A binder for this site on an archaeal phosphoribosyl-ATP pyrophosphatase had to meet several kinds of chemistry at once. Aliphatic and aromatic side chains from the target's helices offered nonpolar surface, a short loop offered backbone groups for hydrogen bonding, and acidic and basic residues lay close enough together that a charge drawn to one could be repelled by another. The binder was an antibody Fv. All structures and changes in binding were computed by prediction, and none was measured experimentally.

Target sequence: MDLNILEELEEVIKDRKINPKEGSYVSGLINNENDILEKIGEECTELLISAKDNKNLDHEAADLIFHIMVLYANKDREFNKVLQELRERRD

Starting Fv: VH: QVHLVQSGAEVKEPGSSVTVSCKASGGSLSNYAYSWVRQAPGQGLEWMGGILLKKGKITSAQRFQGRVTFTADESTTTVYMDLSSLRSDDTAVYYCARGFDFPGPALQRNVNVAFFSWGQGTLVTVSS VL: EIVMTQSPATLSLSSGERATLSCRASRSVRYRLAWYQQKPGQAPRLLIYDASIRNTGFSARFAGSGSGTEFTLTISSLQSEDSAIYYCQQYDPDSPITFGQGTKVEIK

Structure prediction before any mutation:
């Protein structure tokens, strides 16, 4: 399981917040909480549709995870907090 | 800032072919879906098709199938549109366009994106 | 093919007025809808994507709304630089990309 991709994406997302780049999806979204929340709702709906028709499930799941990471960066929270929460539930 | 720079205007005879190039900057070609959109004088926008290198997908709008080819050269970061069997109603400005830069949403199974970046356009005139 | 129909064809308004542009899809495109602004002699510019998310570089006077088959672009206080042709585009992943025929916005 390649968890390093989560660290890599988080670093790029943070960089696009601090150093805005023209044409960057993240730079255009990162400073508008309501837009991020709307994207999460949309990607959640796409994931449900994708599960029902068995098409593009990995893409929609990745899109949802990605936008949650954008929300965490918007809130200046480390995404590792999610992984820590899951670990605590193990025991 | 101009991220997509297209080749210059062309005047063509009916029955001939044209190649329009689009030199891209701002990352690897595989980070984007590229499309070609044309606009006849005084008319609206018409999607012609495009290429998504990461997925190996090339899609053409049905009305251009058999006449249009989309290619890419990663070494020069350039995408191409070739249109054959030209006729006078192919006279139009031809735009290349692409979506947002990485990181962003995963690309779908074809070239279905909103177009953040557009080339300057290439006028192709087919003489009658 | 999903047919995108824009109305009105031309919208002539005074500066400061509220402009409302409509885009209707022949079947659902969910939220996969973009709006473009095109001024004479220029390439289109992406204005709104995913129905309601405004692209950077555009004033908050521009707002997109709708989902499914009915979409609206609103310009809350029309200014002279807003004079342009506006196109909607669907990018539903199961259909070829299509554009509406455009709405021309003019300042009286």
């Amino acid at each position: 399981m390649d968890l390093n991709i989560l660290e890599e994406l988080e670093e790029v997302i943070k960089d696009r917040k601090i150093n805005p780049k023209e044409g960057s999806y993240v730079s255009g979204l990162i400073n508008n909480e309501n837009d991020i929340l709307e994207k999460i709702g949309e990607e959640c709906t796409e994931l449900l549709i994708s599960a029902k028709d068995n098409k593009n499930l990995d893409h929609e799941a990745a899109d949802l995870i990605f936008h949650i990471m954008v929300l965490y960066a918007n809130k200046d929270r480390e995404f590792n907090k999610v992984l820590q929460e899951l670990r605590e539930r193990r025991d | 800032q101009v991220h997509l720079v297209q080749s210059g205007a062309e005047v063509k005879e009916p029955g001939s072919s044209v190649t329009v190039s689009c030199k891209a900057s701002g990352g690897s070609l595989s980070n984007y879906a590229y499309s070609w959109v044309r606009q006849a004088p005084g008319q609206g926008l018409e999607w012609m098709g495009g290429i998504l290198l990461k997925k190996g997908k090339i899609t053409s709008a049905q009305r251009f199938q058999g006449r249009v080819t989309f290619t890419a050269d990663e070494s020069t970061t350039t995408v191409y549109m070739d249109l054959s069997s030209l006729r006078s109603d192919d006279t139009a400005v031809y735009y290349c366009a692409r979506g947002f830069d990485f990181p962003g949403p995963a690309l779908q199974r074809n070239v279905n994106v909103a177009f953040f970046s557009w080339g300057q356009g290439t006028l192709v005139t087919v003489s009658s | 093919e999903i047919v995108m129909t824009q109305s009105p064809a031309t919208l002539s308004l005074s500066s400061g007025e509220r402009a409302t542009l409509s885009c209707r899809a022949s079947r659902s495109v969910r939220y996969r809808l973009a709006w473009y602004q095109q001024k004479p002699g220029q390439a289109p510019r992406l204005l709104i994507y995913d129905a309601s998310i405004r692209n950077t570089g555009f004033s908050a006077r521009f707002a997109g709304s709708g989902s499914g088959t009915e979409f609206t672009l609103t310009i809350s206080s029309l200014q002279s630089e807003d004079s342009a042709i506006y196109y909607c585009q669907q990018y539903d992943p199961d259909s070829p990309i299509t554009f509406g025929q455009g709405t021309k916005v003019e300042i009286k």

Binder residues are prefixed HC (heavy chain) or LC (light chain), and unprefixed residues belong to the target. Numbering is sequential along each chain and follows no antibody scheme. In the starting model, CDR-H3 lay against the K21–G23 loop and the side chains of L9, V12, Y25, V26 and F66, while the light chain met charged helical residues including K39, E42 and E46. Each round was made from, and compared with, the best design so far, called the parent.

In round 1, HC F102H scored far below the parent. This CDR-H3 phenylalanine had packed against L9, and the variant could not be placed on the target with confidence. A smaller, more polar imidazole was probably a poor substitute for a phenyl ring beside leucine.

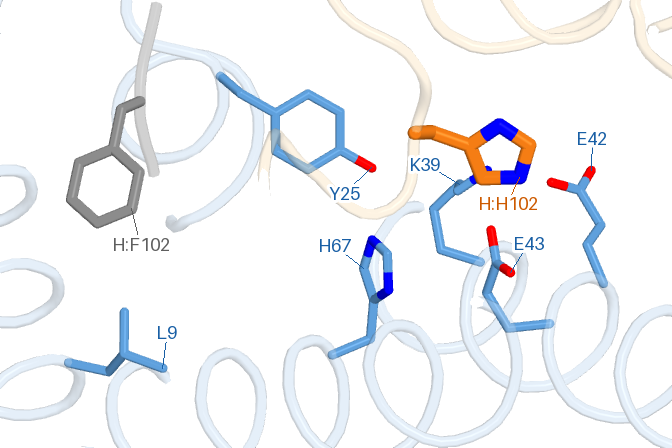
HC F102H, laid onto the parent's pose, with the old side chain in gray, the new one in orange and target residues including L9 and Y25 in blue. Dashes in these pictures mark polar contacts in a single prediction; a bond that most other predictions lack is treated as absent in the text.

The predicted effect of LC I53D in round 2 was negative. The CDR-L2 isoleucine had rested on D35 and K39, where a carboxylate would plausibly be repelled by D35. The Fv shifted, leaving the aspartate in salt bridges with R16 and K21 but near the like charge of D15. HC D101 lost its bonds to K21 and G23, and the new pairings apparently did not compensate.

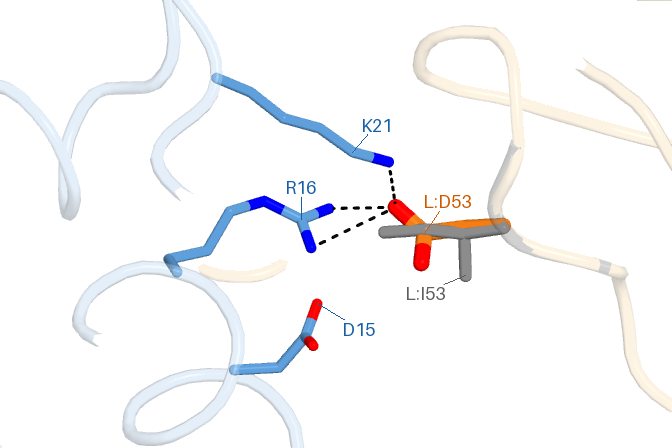
LC I53D with D15, R16 and K21, the old binder laid onto the new pose.

Round 3 introduced LC D50Q, which scored below the parent. This CDR-L2 aspartate had formed a salt bridge with K39 while lying close to E42. The neutral amide yielded no reliable pose, suggesting that attraction to the lysine was worth more than relief from the neighboring acid.

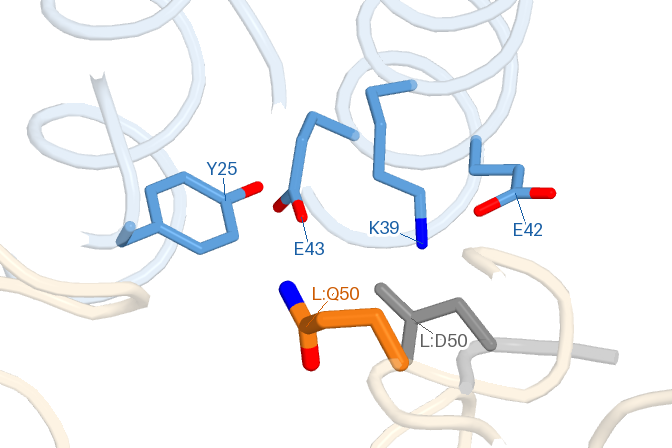
LC D50Q with Y25, K39, E42 and E43.

HC G104A, in round 4, scored above the parent and was carried forward. The CDR-H3 glycine had only grazed Y25 and F66, whereas alanine packed against Y25, and HC F102 gained a backbone hydrogen bond to R16. The added methyl group may have both filled space beside the ring and reduced the loop's flexibility.

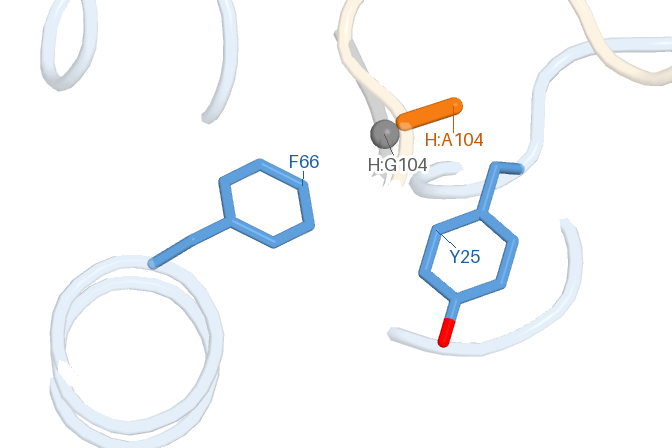
HC G104A with Y25 and F66.

For the adjacent HC P105N in round 5, the predicted effect was negative. Proline had packed on Y25, but asparagine found no lasting contact. The pose moved, and although CDR-H3 picked up other packing, the backbone hydrogen bond from HC A106 to D63 and the salt bridge from LC R32 to E60 were lost. Proline probably supplied both nonpolar surface and a useful backbone shape.

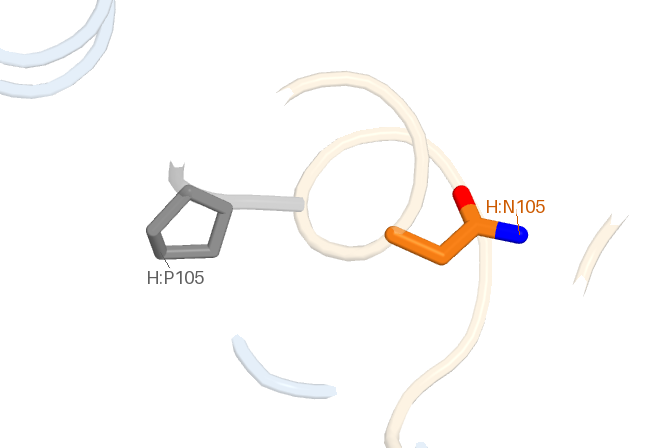
HC P105N, with the old binder laid onto the new pose and no target residue close enough to draw.

Round 6 tested HC Y32R in CDR-H1, and the variant scored below the parent. Tyrosine had only brushed K21, and arginine made no persistent contact. Elsewhere, HC F100 and HC F102 gained packing, while hydrogen bonds from HC F102 to R16 and from LC S52 to E38 disappeared. The local contacts did not clearly explain the result.

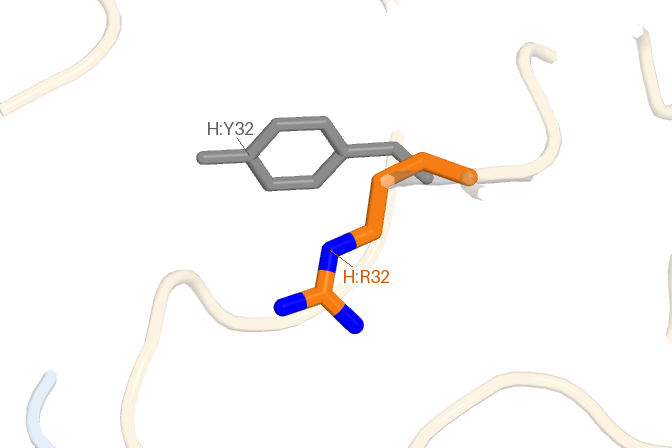
HC Y32R, with the old binder laid onto the new pose and no target residue within drawing range.

With HC F100P in round 7, the predicted effect was positive, and this variant became the parent. The CDR-H3 phenylalanine had packed on Y25, while proline made only glancing contact with G23 and Y25. In the shifted pose, HC D101 packed on G23 and HC F102 on L9 and V12, although losses included the HC D101 salt bridge to K21. Since direct contact diminished, the benefit more likely came from proline shaping the loop and positioning its neighbors.

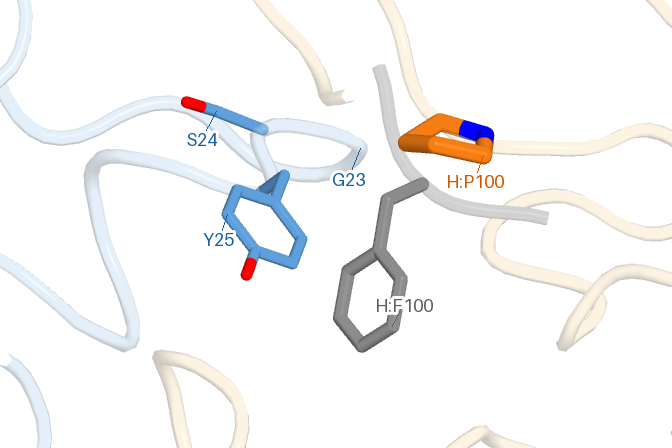
HC F100P with G23, S24 and Y25.

LC D50E scored above the parent in round 8 and was retained. Glutamate kept the salt bridge with K39, despite lying near the like charge of E42, and HC D101 regained its salt bridge with K21. The extra methylene may have let the Fv satisfy both lysines at once. Together with LC D50Q, this suggested that the position needed negative charge and benefited from longer reach.

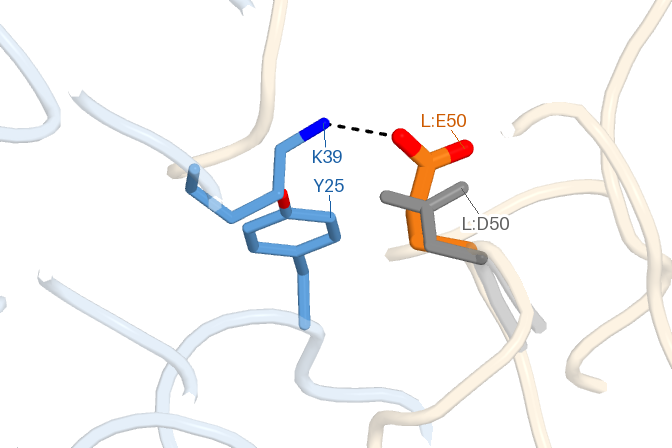
LC D50E with Y25 and K39.

In round 9, HC P105I had a strongly negative predicted effect. The proline by then packed on both Y25 and F66, yet isoleucine held no consistent contact. HC D101 left G23 for R16 and S24, and the HC A106 hydrogen bond to D63 was lost, as it had been with asparagine. Because polar and nonpolar replacements both fared worse, proline's ring geometry appeared to matter beyond its hydrophobicity.

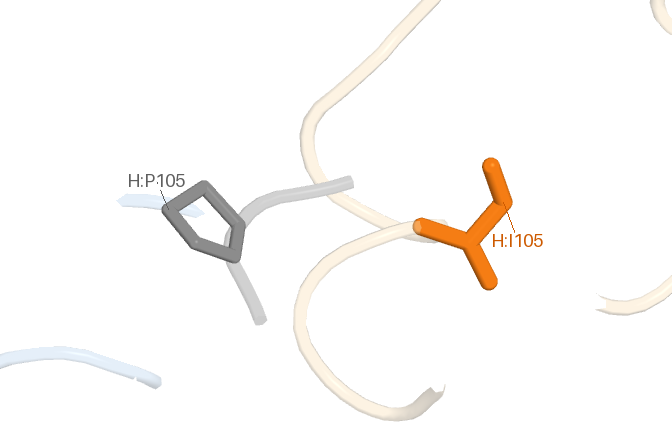
HC P105I, with the old binder laid onto the new pose and no target residue near enough to show.

Round 10 applied HC F102H to the current parent, and it scored far below. This time the histidine could be placed, but it lay against Y25 and F66 instead of L9. HC D101 gained a salt bridge with R16 and lost its packing on G23. The large penalty in two backgrounds supported a preference for a nonpolar ring against L9.

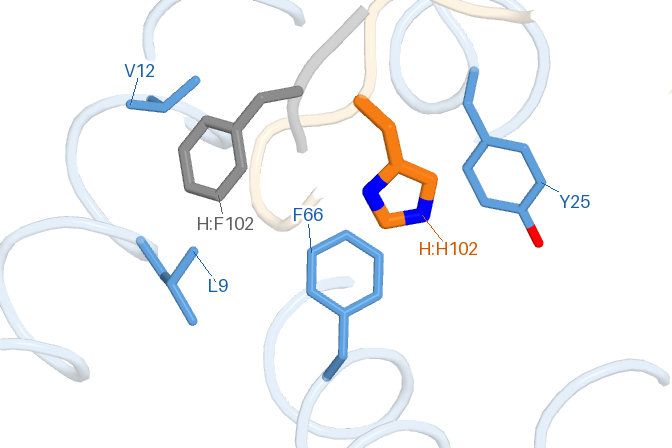
HC F102H with L9, V12, Y25 and F66.

The predicted effect of HC D101A in round 11 was large and negative. This CDR-H3 aspartate had paired with K21, packed on G23 and formed a backbone-to-backbone hydrogen bond with that glycine. No dependable pose emerged with alanine. Since alanine retains the backbone groups, the loss of the carboxylate was the likely cause.

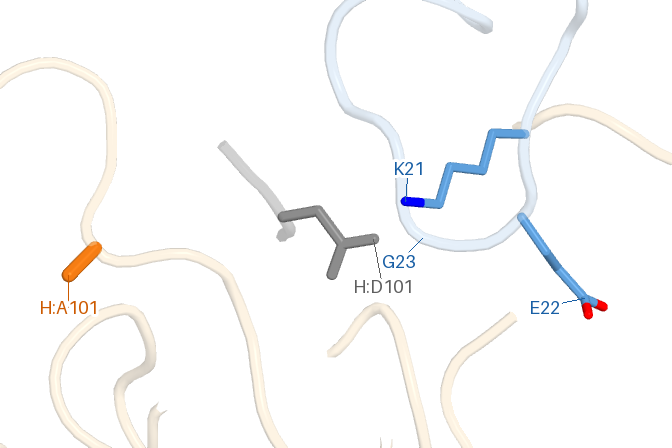
HC D101A, laid onto the parent's pose, with K21, E22 and G23.

LC Y31F in round 12 scored about level with the parent and was not adopted. Both the CDR-L1 tyrosine and its replacement packed against E42. Although this tyrosine had made hydrogen bonds in the starting model, its hydroxyl seemed dispensable in the current pose.

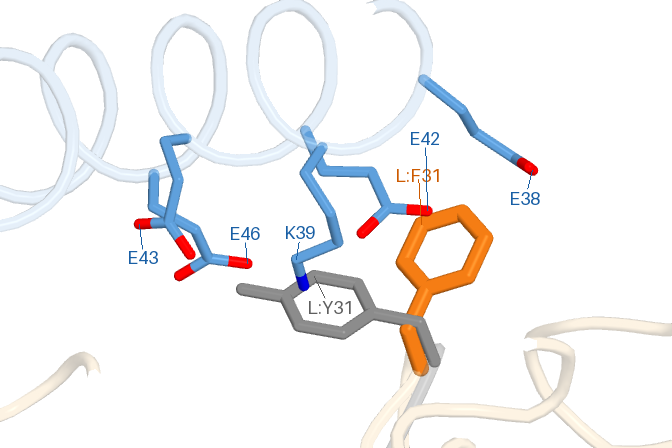
LC Y31F with E38, K39, E42, E43 and E46.

At the same position, the predicted effect of LC Y31H in round 13 was essentially neutral, and the parent stood. Histidine preserved the packing on E42 and added a hydrogen bond to it. That bond may only have repaid the cost of displacing water from the polar groups, leaving the three rings roughly equivalent.

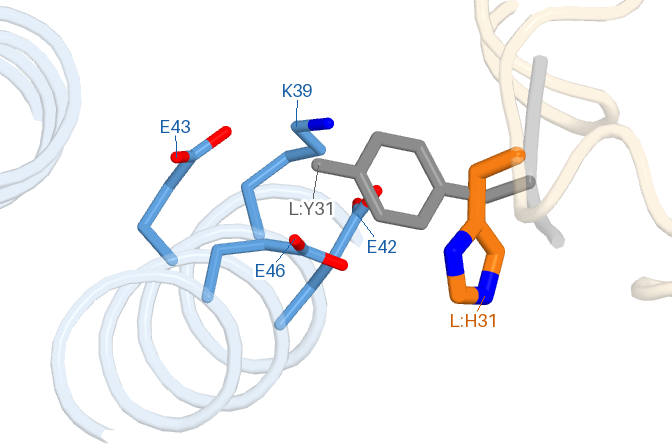
LC Y31H with K39, E42, E43 and E46.

HC F116I, tested in round 14, scored far below the parent. The phenylalanine, near the end of CDR-H3, had lain across G23, S24 and Y25, and with isoleucine the pose became uncertain. A branched aliphatic side chain probably could not cover this stretch as a broad, flat ring did.

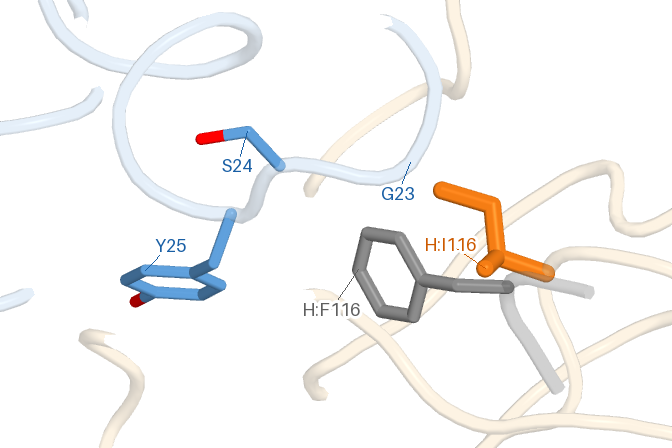
HC F116I with G23, S24 and Y25.

Round 15 brought HC D101Y, whose predicted effect was strongly negative. The aspartate had engaged K21 and G23, whereas the variant had no trustworthy placement. Small and large uncharged replacements had now both been costly, pointing to the lost charge as the shared cause.

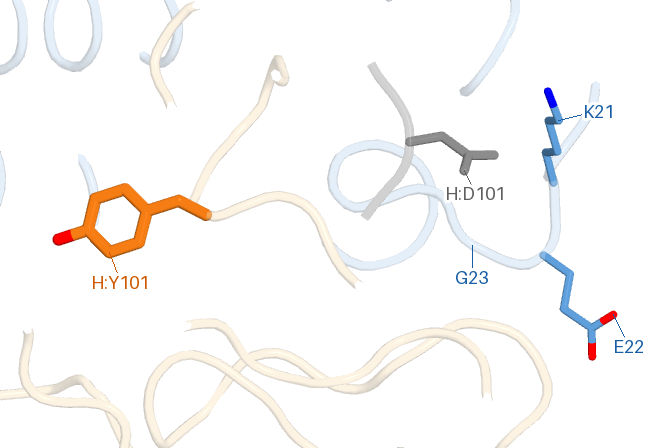
HC D101Y, laid onto the parent's pose, with K21, E22 and G23.

In round 16, HC F116K scored far below the parent. Replacing the ring that covered G23, S24 and Y25 left the binding pose unresolved. Lysine's charge may have added a penalty, but the similar result with isoleucine suggested that losing the aromatic surface was enough.

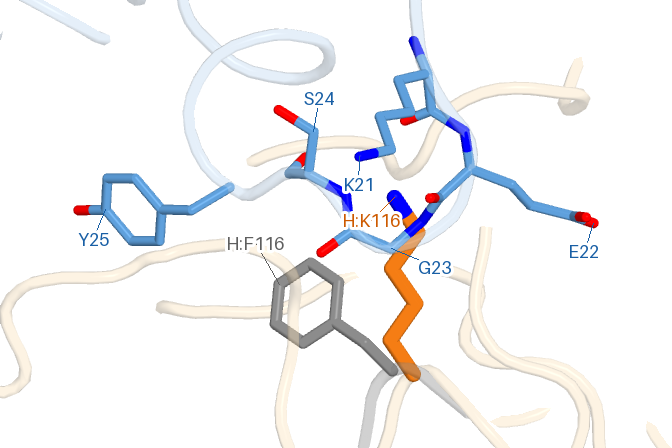
HC F116K with the target segment K21 to Y25.

For HC P100S in round 17, the predicted effect was negative. Where proline had scarcely met the target, serine packed on Y25 and hydrogen-bonded to its backbone. HC D101 gained a salt bridge with R16 but lost its packing on G23, and LC I53 lost G28. Serine and phenylalanine both touched the target more than proline yet scored below it, consistent with a conformational role for this position.

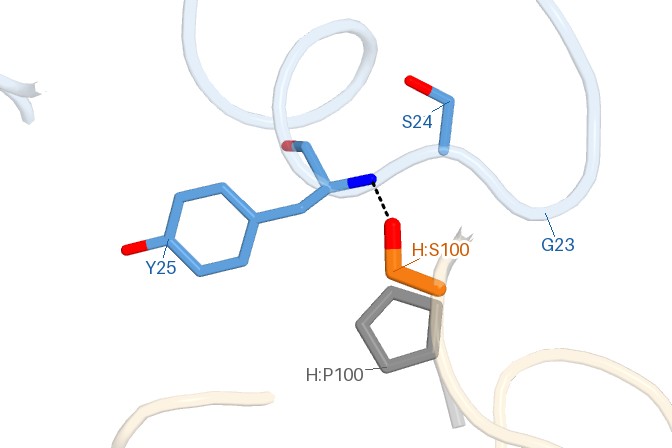
HC P100S with G23, S24 and Y25.

The best design overall was HC F100P/G104A with LC D50E, which scored far above the starting Fv and had a confidently predicted interface.

Final Fv: VH: QVHLVQSGAEVKEPGSSVTVSCKASGGSLSNYAYSWVRQAPGQGLEWMGGILLKKGKITSAQRFQGRVTFTADESTTTVYMDLSSLRSDDTAVYYCARGPDFPAPALQRNVNVAFFSWGQGTLVTVSS VL: EIVMTQSPATLSLSSGERATLSCRASRSVRYRLAWYQQKPGQAPRLLIYEASIRNTGFSARFAGSGSGTEFTLTISSLQSEDSAIYYCQQYDPDSPITFGQGTKVEIK

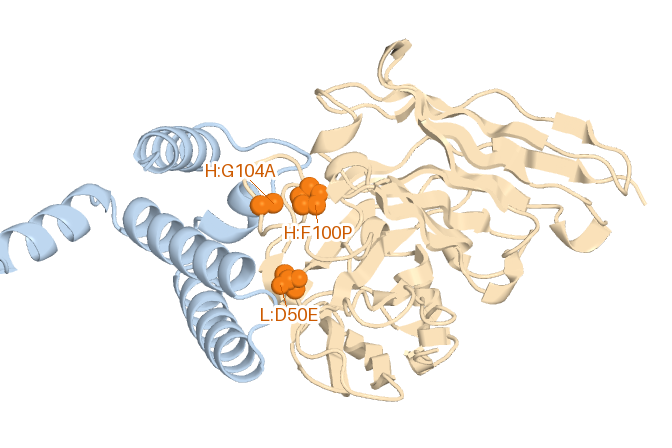
The whole final complex, with the target in pale blue, the binder in pale orange and side chains that differ from the start as orange spheres.

Against this target, the predictions favored a conformationally restrained CDR-H3 presenting nonpolar surface, with proline at HC 100 and HC 105 and alanine over glycine at HC 104 beside Y25. They favored phenylalanine at HC 102 against L9 and at HC 116 across G23–Y25, and an acid for each of two lysines, HC D101 for K21 and LC E50 for K39. Nonpolar LC I53 was preferred to aspartate near D35, whereas LC 31 accepted tyrosine, phenylalanine or histidine against E42. HC P103 on the hydrophobic patch, LC Y49 on Y25 and LC R30 on E46 also contributed contacts but were not varied.

The predictions disfavored neutralizing either acid, replacing either phenylalanine or the prolines at HC 100 and HC 105, and placing aspartate at LC 53 or arginine at HC 32. They also argued against giving up loop shape for an added polar contact.